Engineer: The target is an SRPBCC family protein from Pseudomonadota: MSQQRIDVVQEFRKPVEEVFAYLADHNNLTKVFGIPVKRVRDGQGDVNGVGSVRSMGFAPLAVEETVVGVVQNQSIDYEITRGGGPLKNHHGRLTFTKTASGSRVQWSITFESPLPVVGTVVRQVLKQGLSMGLRKIA

The starting nanobody, numbered sequentially rather than by an antibody scheme, is: QVQLQESGGGLVQAGGSLRLSCAASGTITRLDPMGWYRQAPGKEREFVATIFYSGFAAYADSVKGRFTISRDNAKNTVYLQMNSLKPEDTAVYYCAVISLRDLTKVYWGQGTQVTVSS

Predicted starting complex, target first:
């Protein structure tokens, strides 16, 4: 299994609360990734909170991702819970930090791939997609 | 299954340009990205660029801004336009198709040599 890690950092000239609210809303992620994203199950108490699920992408590569942790205005953790093919142990984390001029988001993704070439392509595609998407909404 | 025919490699002076082509025959779904990898002498094979049927492309940092990947979906052909070539770009360039549907198959071309003289 080939271990893969993505870390993308984007500065924003917006308050951390605004950036958090935007990225926590599953349905906004279409603009970040440029692919279909839709909430398919509401979370407990908060439709985008812990236990909520989003569907992402096109069949047969569509995945479902479940929010497994939220610290308001600070972090969101999620995992693939359906799909993802041969990828294993996927975990995503967004970290939000106040800065002097606004806020900063670090988007970290880890996963494992049984084929190093496949893992590398997935890593590079995700890295570029996140970088471009976060820059576009900054 | 899938067979890949590469062309366009050769010898070029630093600062020059080359265009690589890779024609695929056999069954390619619109979910199977096509791409380029390279291997320099004594080094591991490294990712260069990939492109999906939709036109979405991703690049290694070392080539971003200098190389452009494109594809002709009607011909199942992927191209790599390499501009501002450097001696560090000297490598065997391999075309690859990754079957993301079954996630166990990578189809490789034979490779084409690119040599960039200083």
């Amino acid at each position: 299994m080939s271990q893969q890690r993505i870390d993308v950092v984007q500065e924003f000239r917006k308050p951390v609360e605004e950036v958090f609210a935007y990225l926590a809303d599953h349905n906004n992620l279409t603009k970040v990734f440029g692919i279909p994203v839709k909430r398919v199950r509401d979370g407990q108490g908060d439709v985008n909170g812990v236990g909520s699920v989003r569907s992402m992408g096109f069949a047969p590569l569509a995945v479902e991702e479940t929010v497994v942790g939220v610290v308001q205005n600070q972090s969101i953790d999620y995992e693939i819970t359906r799909g993802g093919g041969p990828l294993k142990n996927h975990h995503g984390r967004l970290t939000f930090t106040k800065t002097a001029s606004g806020s900063r988001v670090q988007w970290s993704i880890t996963f494992e791939s049984p084929l190093p070439v496949v893992g590398t392509v997935v890593r590079q595609v995700l890295k570029q997609g996140l970088s471009m998407g976060l820059r576009k909404i900054a | 299954q899938v067979q890949l025919q590469e062309s366009g490699g050769g010898l070029v002076q630093a600062g020059g340009s080359l265009r690589l082509s890779c024609a695929a025959s056999g069954t390619i779904t619109r979910l199977d990205p096509m791409g380029w990898y390279r291997q320099a002498p004594g080094k591991e094979r490294e990712f260069v660029a990939t492109i999906f049927y939709s036109g979405f492309a991703a690049y290694a940092d070392s080539v971003k801004g200098r190389f452009t990947i494109s594809r002709d979906n009607a011909k199942n052909t992927v191209y790599l336009q390499m501009n501002s070539l450097k001696p560090e770009d000297t490598a065997v360039y391999y075309c690859a198709v990754i079957s993301l549907r079954d996630l166990t198959k990578v189809y490789w071309g034979q490779g084409t040599q690119v040599t960039v003289s200083s």

How does it sit?

Analyst: All structures and outcomes here are computed predictions, so real binding may differ. The binder lies along a largely hydrophobic helical stretch. Its framework residues Y37 and W108 meet target V117, F47 covers target T120, V121 and Q124, and D61 forms a salt bridge with target K127.

In CDR2, F52, F56 and A58 surround target V125, while the backbones of A57 and Y59 hydrogen-bond to target Q128. In CDR3, I98 meets target V121 and V106 meets target V117. Binder L31 and L103 reach target loop residues L61 and P86, respectively.

Engineer: What do A57Y, L103I and T104I do?

Analyst: Predicted affinity is far lower. Originally, A57 bonds to target Q128, L103 rests on target P86 and T104 grazes target L115. The candidate cannot be placed reliably, so its contacts explain nothing, and the starting sequence remains the working design.

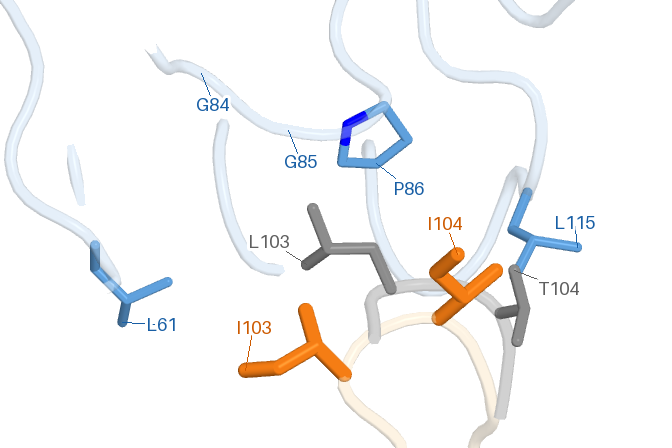
L103I and T104I are overlaid on the earlier pose near target L61, G85, P86 and L115, with old side chains gray, new ones orange and target residues blue. Throughout, dashed lines are the polar contacts of just the one model drawn; some don't hold up in repeat predictions, and the text doesn't count them.

Engineer: How about F52L with F56Q?

Analyst: The modelled interaction gets much weaker. Both phenylalanines originally lie against target V125, and no dependable pose emerges for their replacements. Losing two rings while adding a polar amide may leave that valine poorly covered.

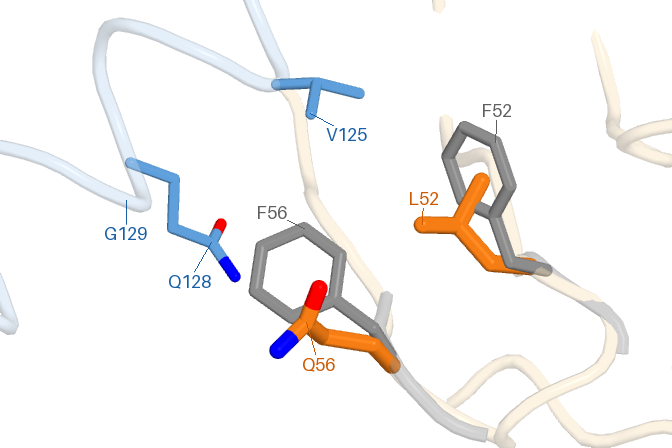
F52L and F56Q are overlaid on the earlier pose beside target V125, Q128 and G129.

Engineer: And F56Q with Y59T?

Analyst: Predicted affinity is again far lower, with no clear placement. Y59 bonds to target Q128 through its backbone, which threonine could also do. Suspicion falls on the recurring F56Q, a poor chemical match for target V125, though it isn't isolated.

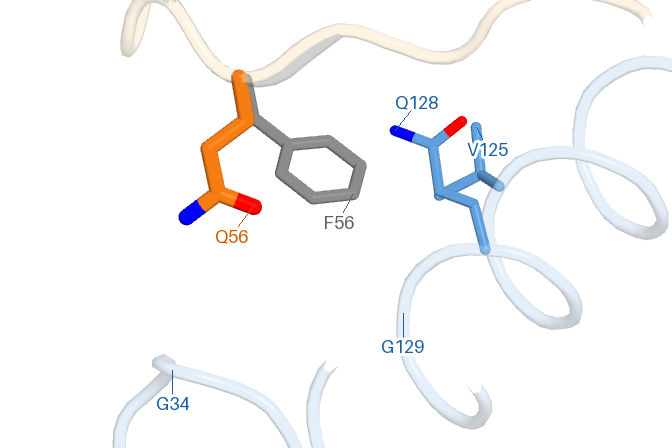
F56Q is superimposed on the earlier pose near target G34, V125, Q128 and G129.

Engineer: What comes of L31I, I98V and T104V?

Analyst: A much weaker modelled interaction. The original residues meet target L61, V121 and, faintly, L115, respectively, but the new contacts are uncertain. All three replacements are hydrophobic, so shape and reach may matter too.

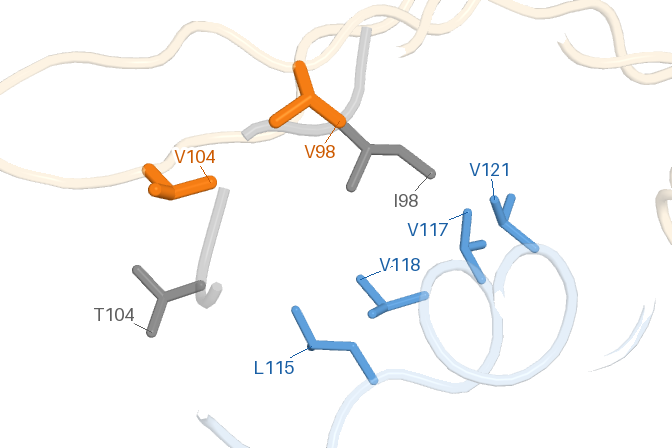
I98V and T104V are laid onto the earlier pose by target L115, V117, V118 and V121.

Engineer: What about P33V and L103P?

Analyst: Predicted affinity is about the same, so neither is kept. Binder position 33 makes no steady contact either way. P103 retains target P86 and adds target V118, while I98 loses target V121, perhaps cancelling the gain.

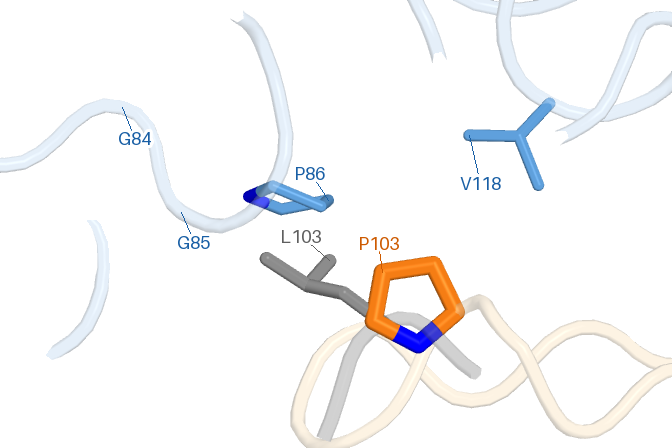
L103P appears with target G84, G85, P86 and V118.

Engineer: How does L31I fare with F56I?

Analyst: The modelled interaction is far weaker. L31 and F56 start on target L61 and V125, and the candidate has no trustworthy pose. Isoleucine branches close to the backbone and may fit either site poorly.

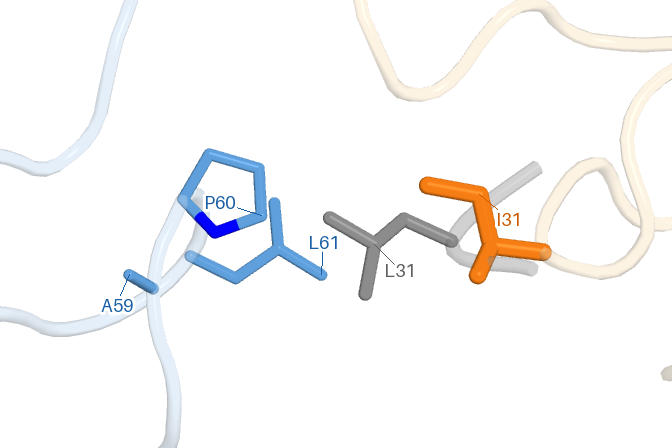
L31I is shown beside target A59, P60 and L61.

Engineer: And A57Y with V106F?

Analyst: Predicted affinity drops sharply. A57's backbone bond to target Q128 and V106's contact with target V117 give way to an uncertain placement. Either added ring could crowd the helix.

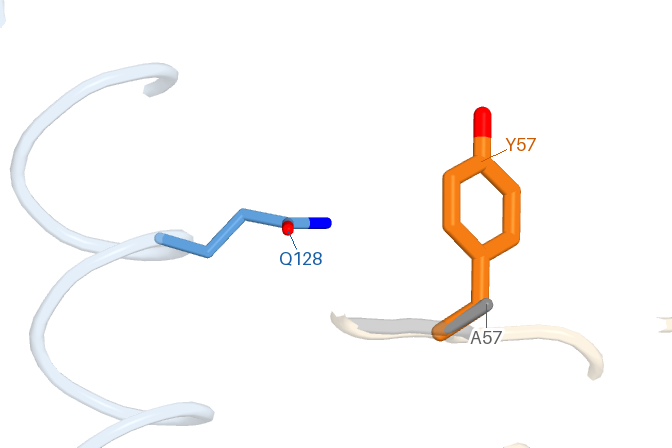
A57Y is overlaid on the earlier pose next to target Q128.

Engineer: What happens with F52D, F56Y and L100Y?

Analyst: The modelled interaction weakens greatly, and no reliable pose remains. L100 has no steady contact to lose, but F52 and F56 cover target V125. Burying a charged aspartate against valine is plausibly costly, although the tyrosines may contribute.

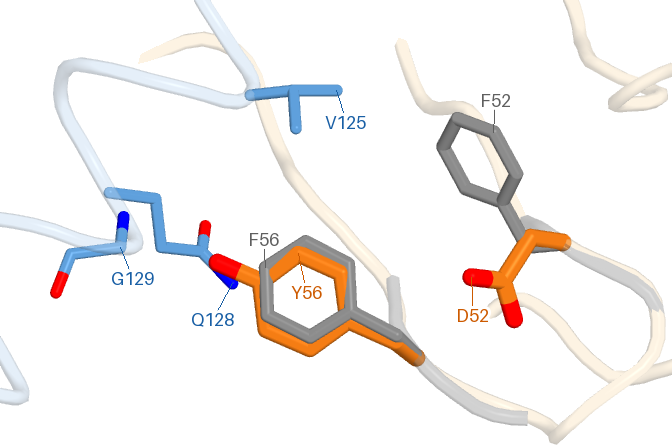
F52D and F56Y are laid onto the earlier pose near target V125, Q128 and G129.

Engineer: What about F52L with L103R?

Analyst: Predicted affinity is far higher, and this becomes the working design. L52 keeps target V125, while R103 gives up target P86 and A57 loses its bond to target Q128. Binder F56 now also reaches target Q128, G129 and M132. A smaller hydrophobic neighbour may let that ring settle along the helix, a benefit unavailable when F52L accompanies F56Q. Still, neither mutation earns the credit alone.

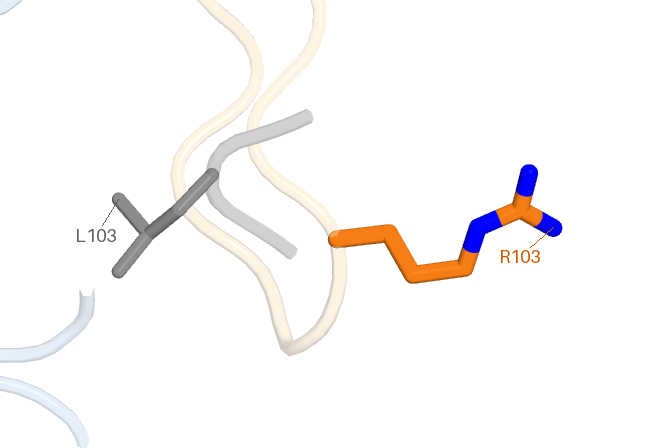
L103R is shown with the old binder laid onto the new pose.

Engineer: From there, what do L52F and S54N do?

Analyst: The modelled interaction gets weaker. F52 still meets target V125, and binder position 54 has no steady contact either way, but F56 loses target M132. That supports the idea that leucine leaves F56 room, though S54N clouds the comparison.

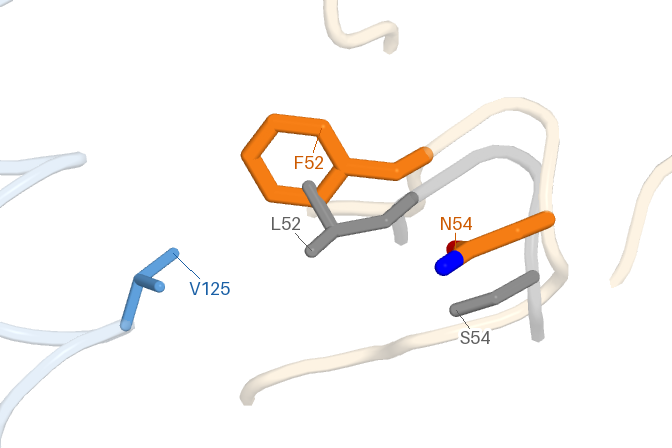
L52F and S54N appear with target V125.

Engineer: And P33A with Y59L?

Analyst: Predicted affinity rises, so both join the working design. A33 loses proline's faint touch on target V121, and L59 skims target Q124 just as tyrosine does. These contacts don't explain the gain.

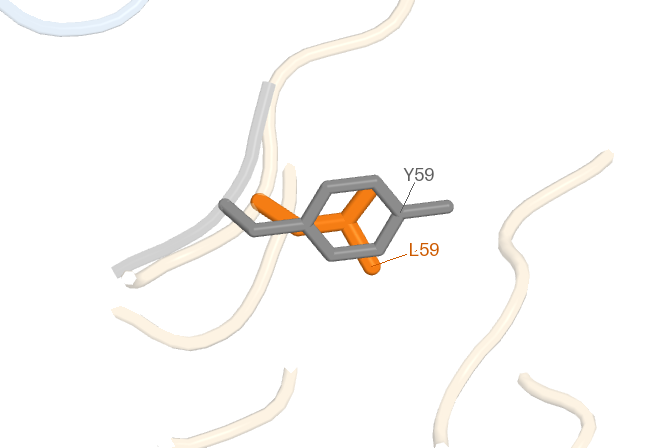
The binder's Y59L mutation is shown in close-up.

Engineer: How do F56Y, I98L and T104I fare?

Analyst: The modelled interaction gets much weaker. Y56 keeps target V125 and hydrogen-bonds to the backbone of target G129, but loses the broader packing out to target M132. L98 retains only V118 of target V117, V118 and V121. I104 keeps target L115 and trades target V118 for P86. The pose shifts, separating L31 from target L61 and Y37 from target V117. The new hydrogen bond apparently cannot repay so much lost packing.

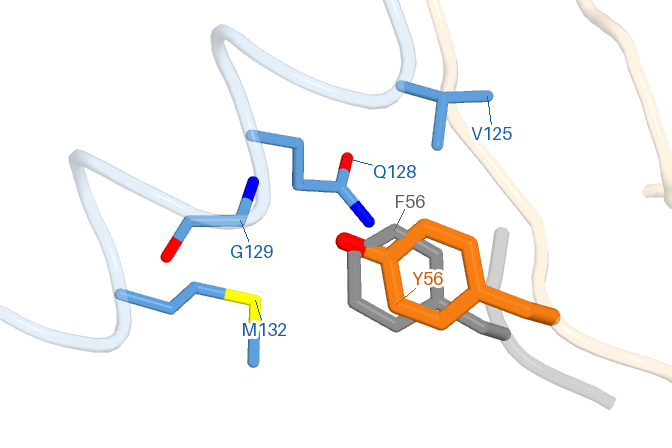
F56Y is shown with target V125, Q128, G129 and M132.

Engineer: What about D32N, R103L and T104S?

Analyst: Predicted affinity is essentially unchanged, and the working design stays. Binder position 32 remains without steady contact. L103 gains target P86, L87 and V118, whereas S104 only brushes target L115, where threonine lies against both L115 and V118. These changes may offset each other.

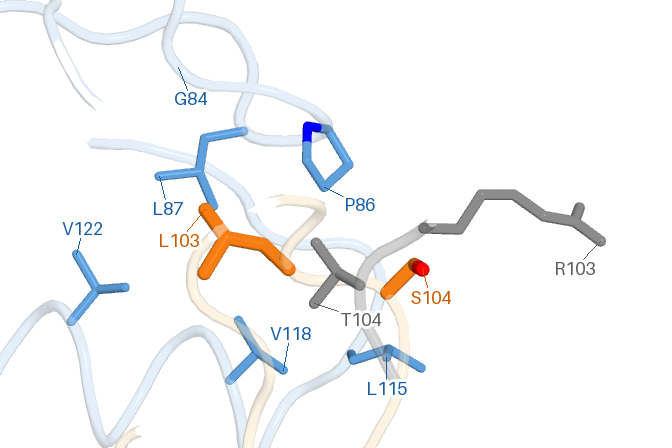
R103L and T104S appear near target P86, L87, L115 and V118, with the old binder laid onto the new pose.

Engineer: And A57T with T104S?

Analyst: This candidate has lower predicted affinity. T57 grazes target Q128 as alanine does, while S104 keeps target V118 and exchanges target L115 for P86. The contacts offer no clear cause.

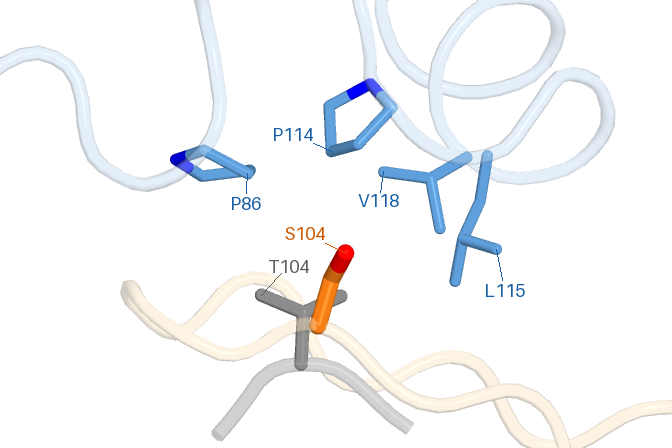
T104S is shown among target P86, P114, L115 and V118.

Engineer: What if A57T, R103L and T104S come together?

Analyst: The modelled interaction is weaker than the working design's. T57 still skims target Q128 and L103 gains target P86 and V118, but S104 only brushes target L115. Elsewhere, L31 loses target L61 and T50 loses target V121. Since the candidate with D32N instead of A57T holds level, A57T is the likelier burden.

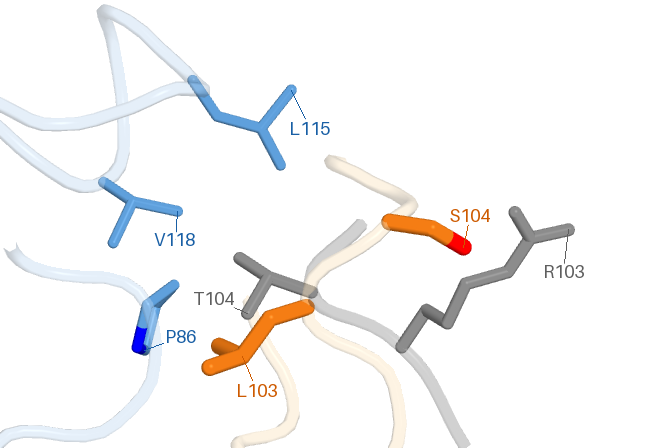
R103L and T104S appear by target P86, L115 and V118, with the old binder overlaid on the new pose.

Engineer: What do T50I, L52P and T104I give?

Analyst: Far lower predicted affinity. T50 normally meets target V121, L52 target V125, and T104 target L115 and V118, but this candidate has no convincing placement. Proline restricts the backbone and could distort CDR2, though the other mutations may share the blame.

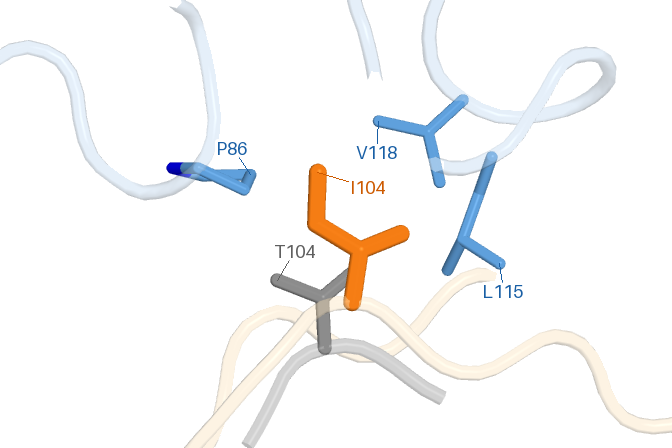
T104I is superimposed on the earlier pose beside target P86, L115 and V118.

Engineer: How about R101T, T104S and V106A?

Analyst: The modelled interaction gets stronger, and all three are carried forward. T101 lightly touches target G85 and P86, where arginine has no steady contact. S104 keeps target V118 but lets go of L115, and A106 only skims target L115 and V117, whereas valine presses against V117. Smaller side chains may let CDR3 settle more easily, but no single mutation can be credited.

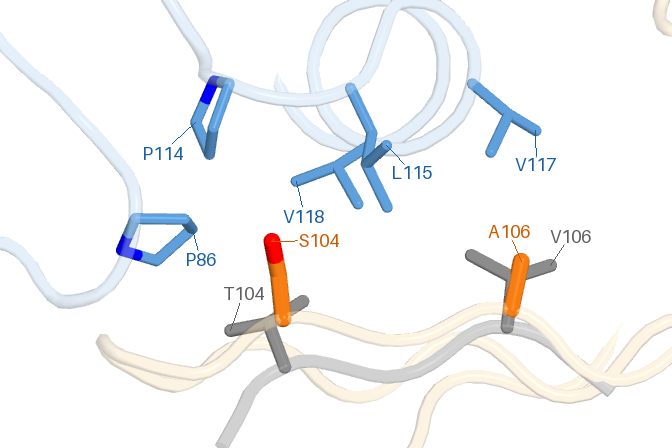
T104S and V106A are shown with target P86, P114, L115, V117 and V118.

Engineer: And L31E with I98W?

Analyst: Predicted affinity falls steeply, so neither is kept. L31 rests on target P60 and L61, and I98 on target V117, V118 and V121, while their replacements cannot be placed with confidence. Glutamate brings charge to a nonpolar patch, and tryptophan may be too bulky among the valines.

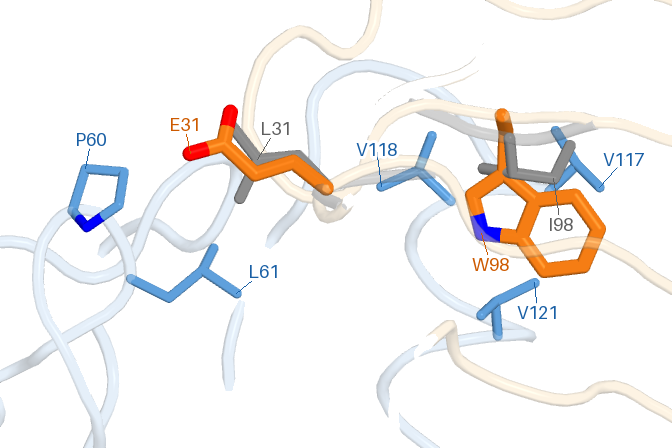
L31E and I98W are overlaid on the earlier pose near target P60, L61, V117, V118 and V121.

Engineer: Which design comes out best overall?

Analyst: The one carrying P33A, F52L, Y59L, R101T, L103R, T104S and V106A: QVQLQESGGGLVQAGGSLRLSCAASGTITRLDAMGWYRQAPGKEREFVATILYSGFAALADSVKGRFTISRDNAKNTVYLQMNSLKPEDTAVYYCAVISLTDRSKAYWGQGTQVTVSS

Its predicted affinity is far higher than the starting design's, and its interface is confidently modelled.

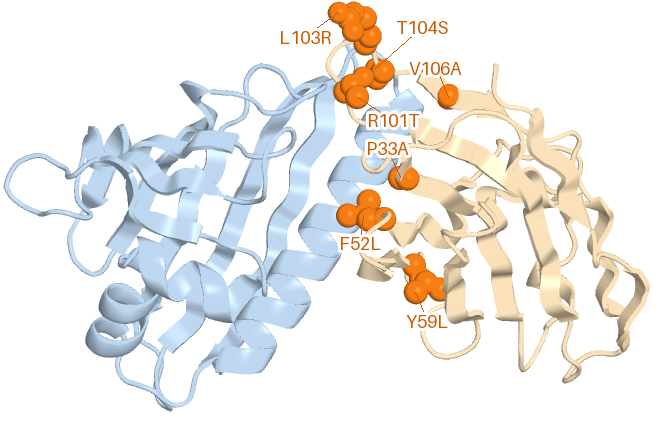
The whole final complex shows the target in pale blue, the binder in pale orange and the side chains that differ from the start as orange spheres.

Engineer: So what does this target want from a binder?

Analyst: The predictions favor closely fitted hydrophobic cover along the helical stretch. In CDR2, that means phenylalanine at 56 across target V125, Q128 and M132, with the smaller leucine at 52 sharing V125. Isoleucine at 98 spans target V117, V118 and V121, and leucine at 31 covers target P60 and L61.

The binder's aromatic Y37 and W108 meet target V117, F47 meets target T120 and Q124, and A58 lies against target Q124 and Q128. Polar support comes from D61 pairing with target K127 and K64 hydrogen-bonding to target Q128. None of these is varied, so their importance is inferred from contacts alone.

Small residues at binder positions 101, 104 and 106 are favored as a group, and hydrophobic contact from 103 appears dispensable. The predictions disfavor candidates that replace F56, L31 or I98, enlarge A57, or put aspartate or proline at 52. Because those mutations always come with others, each warning is an inference rather than an isolated effect.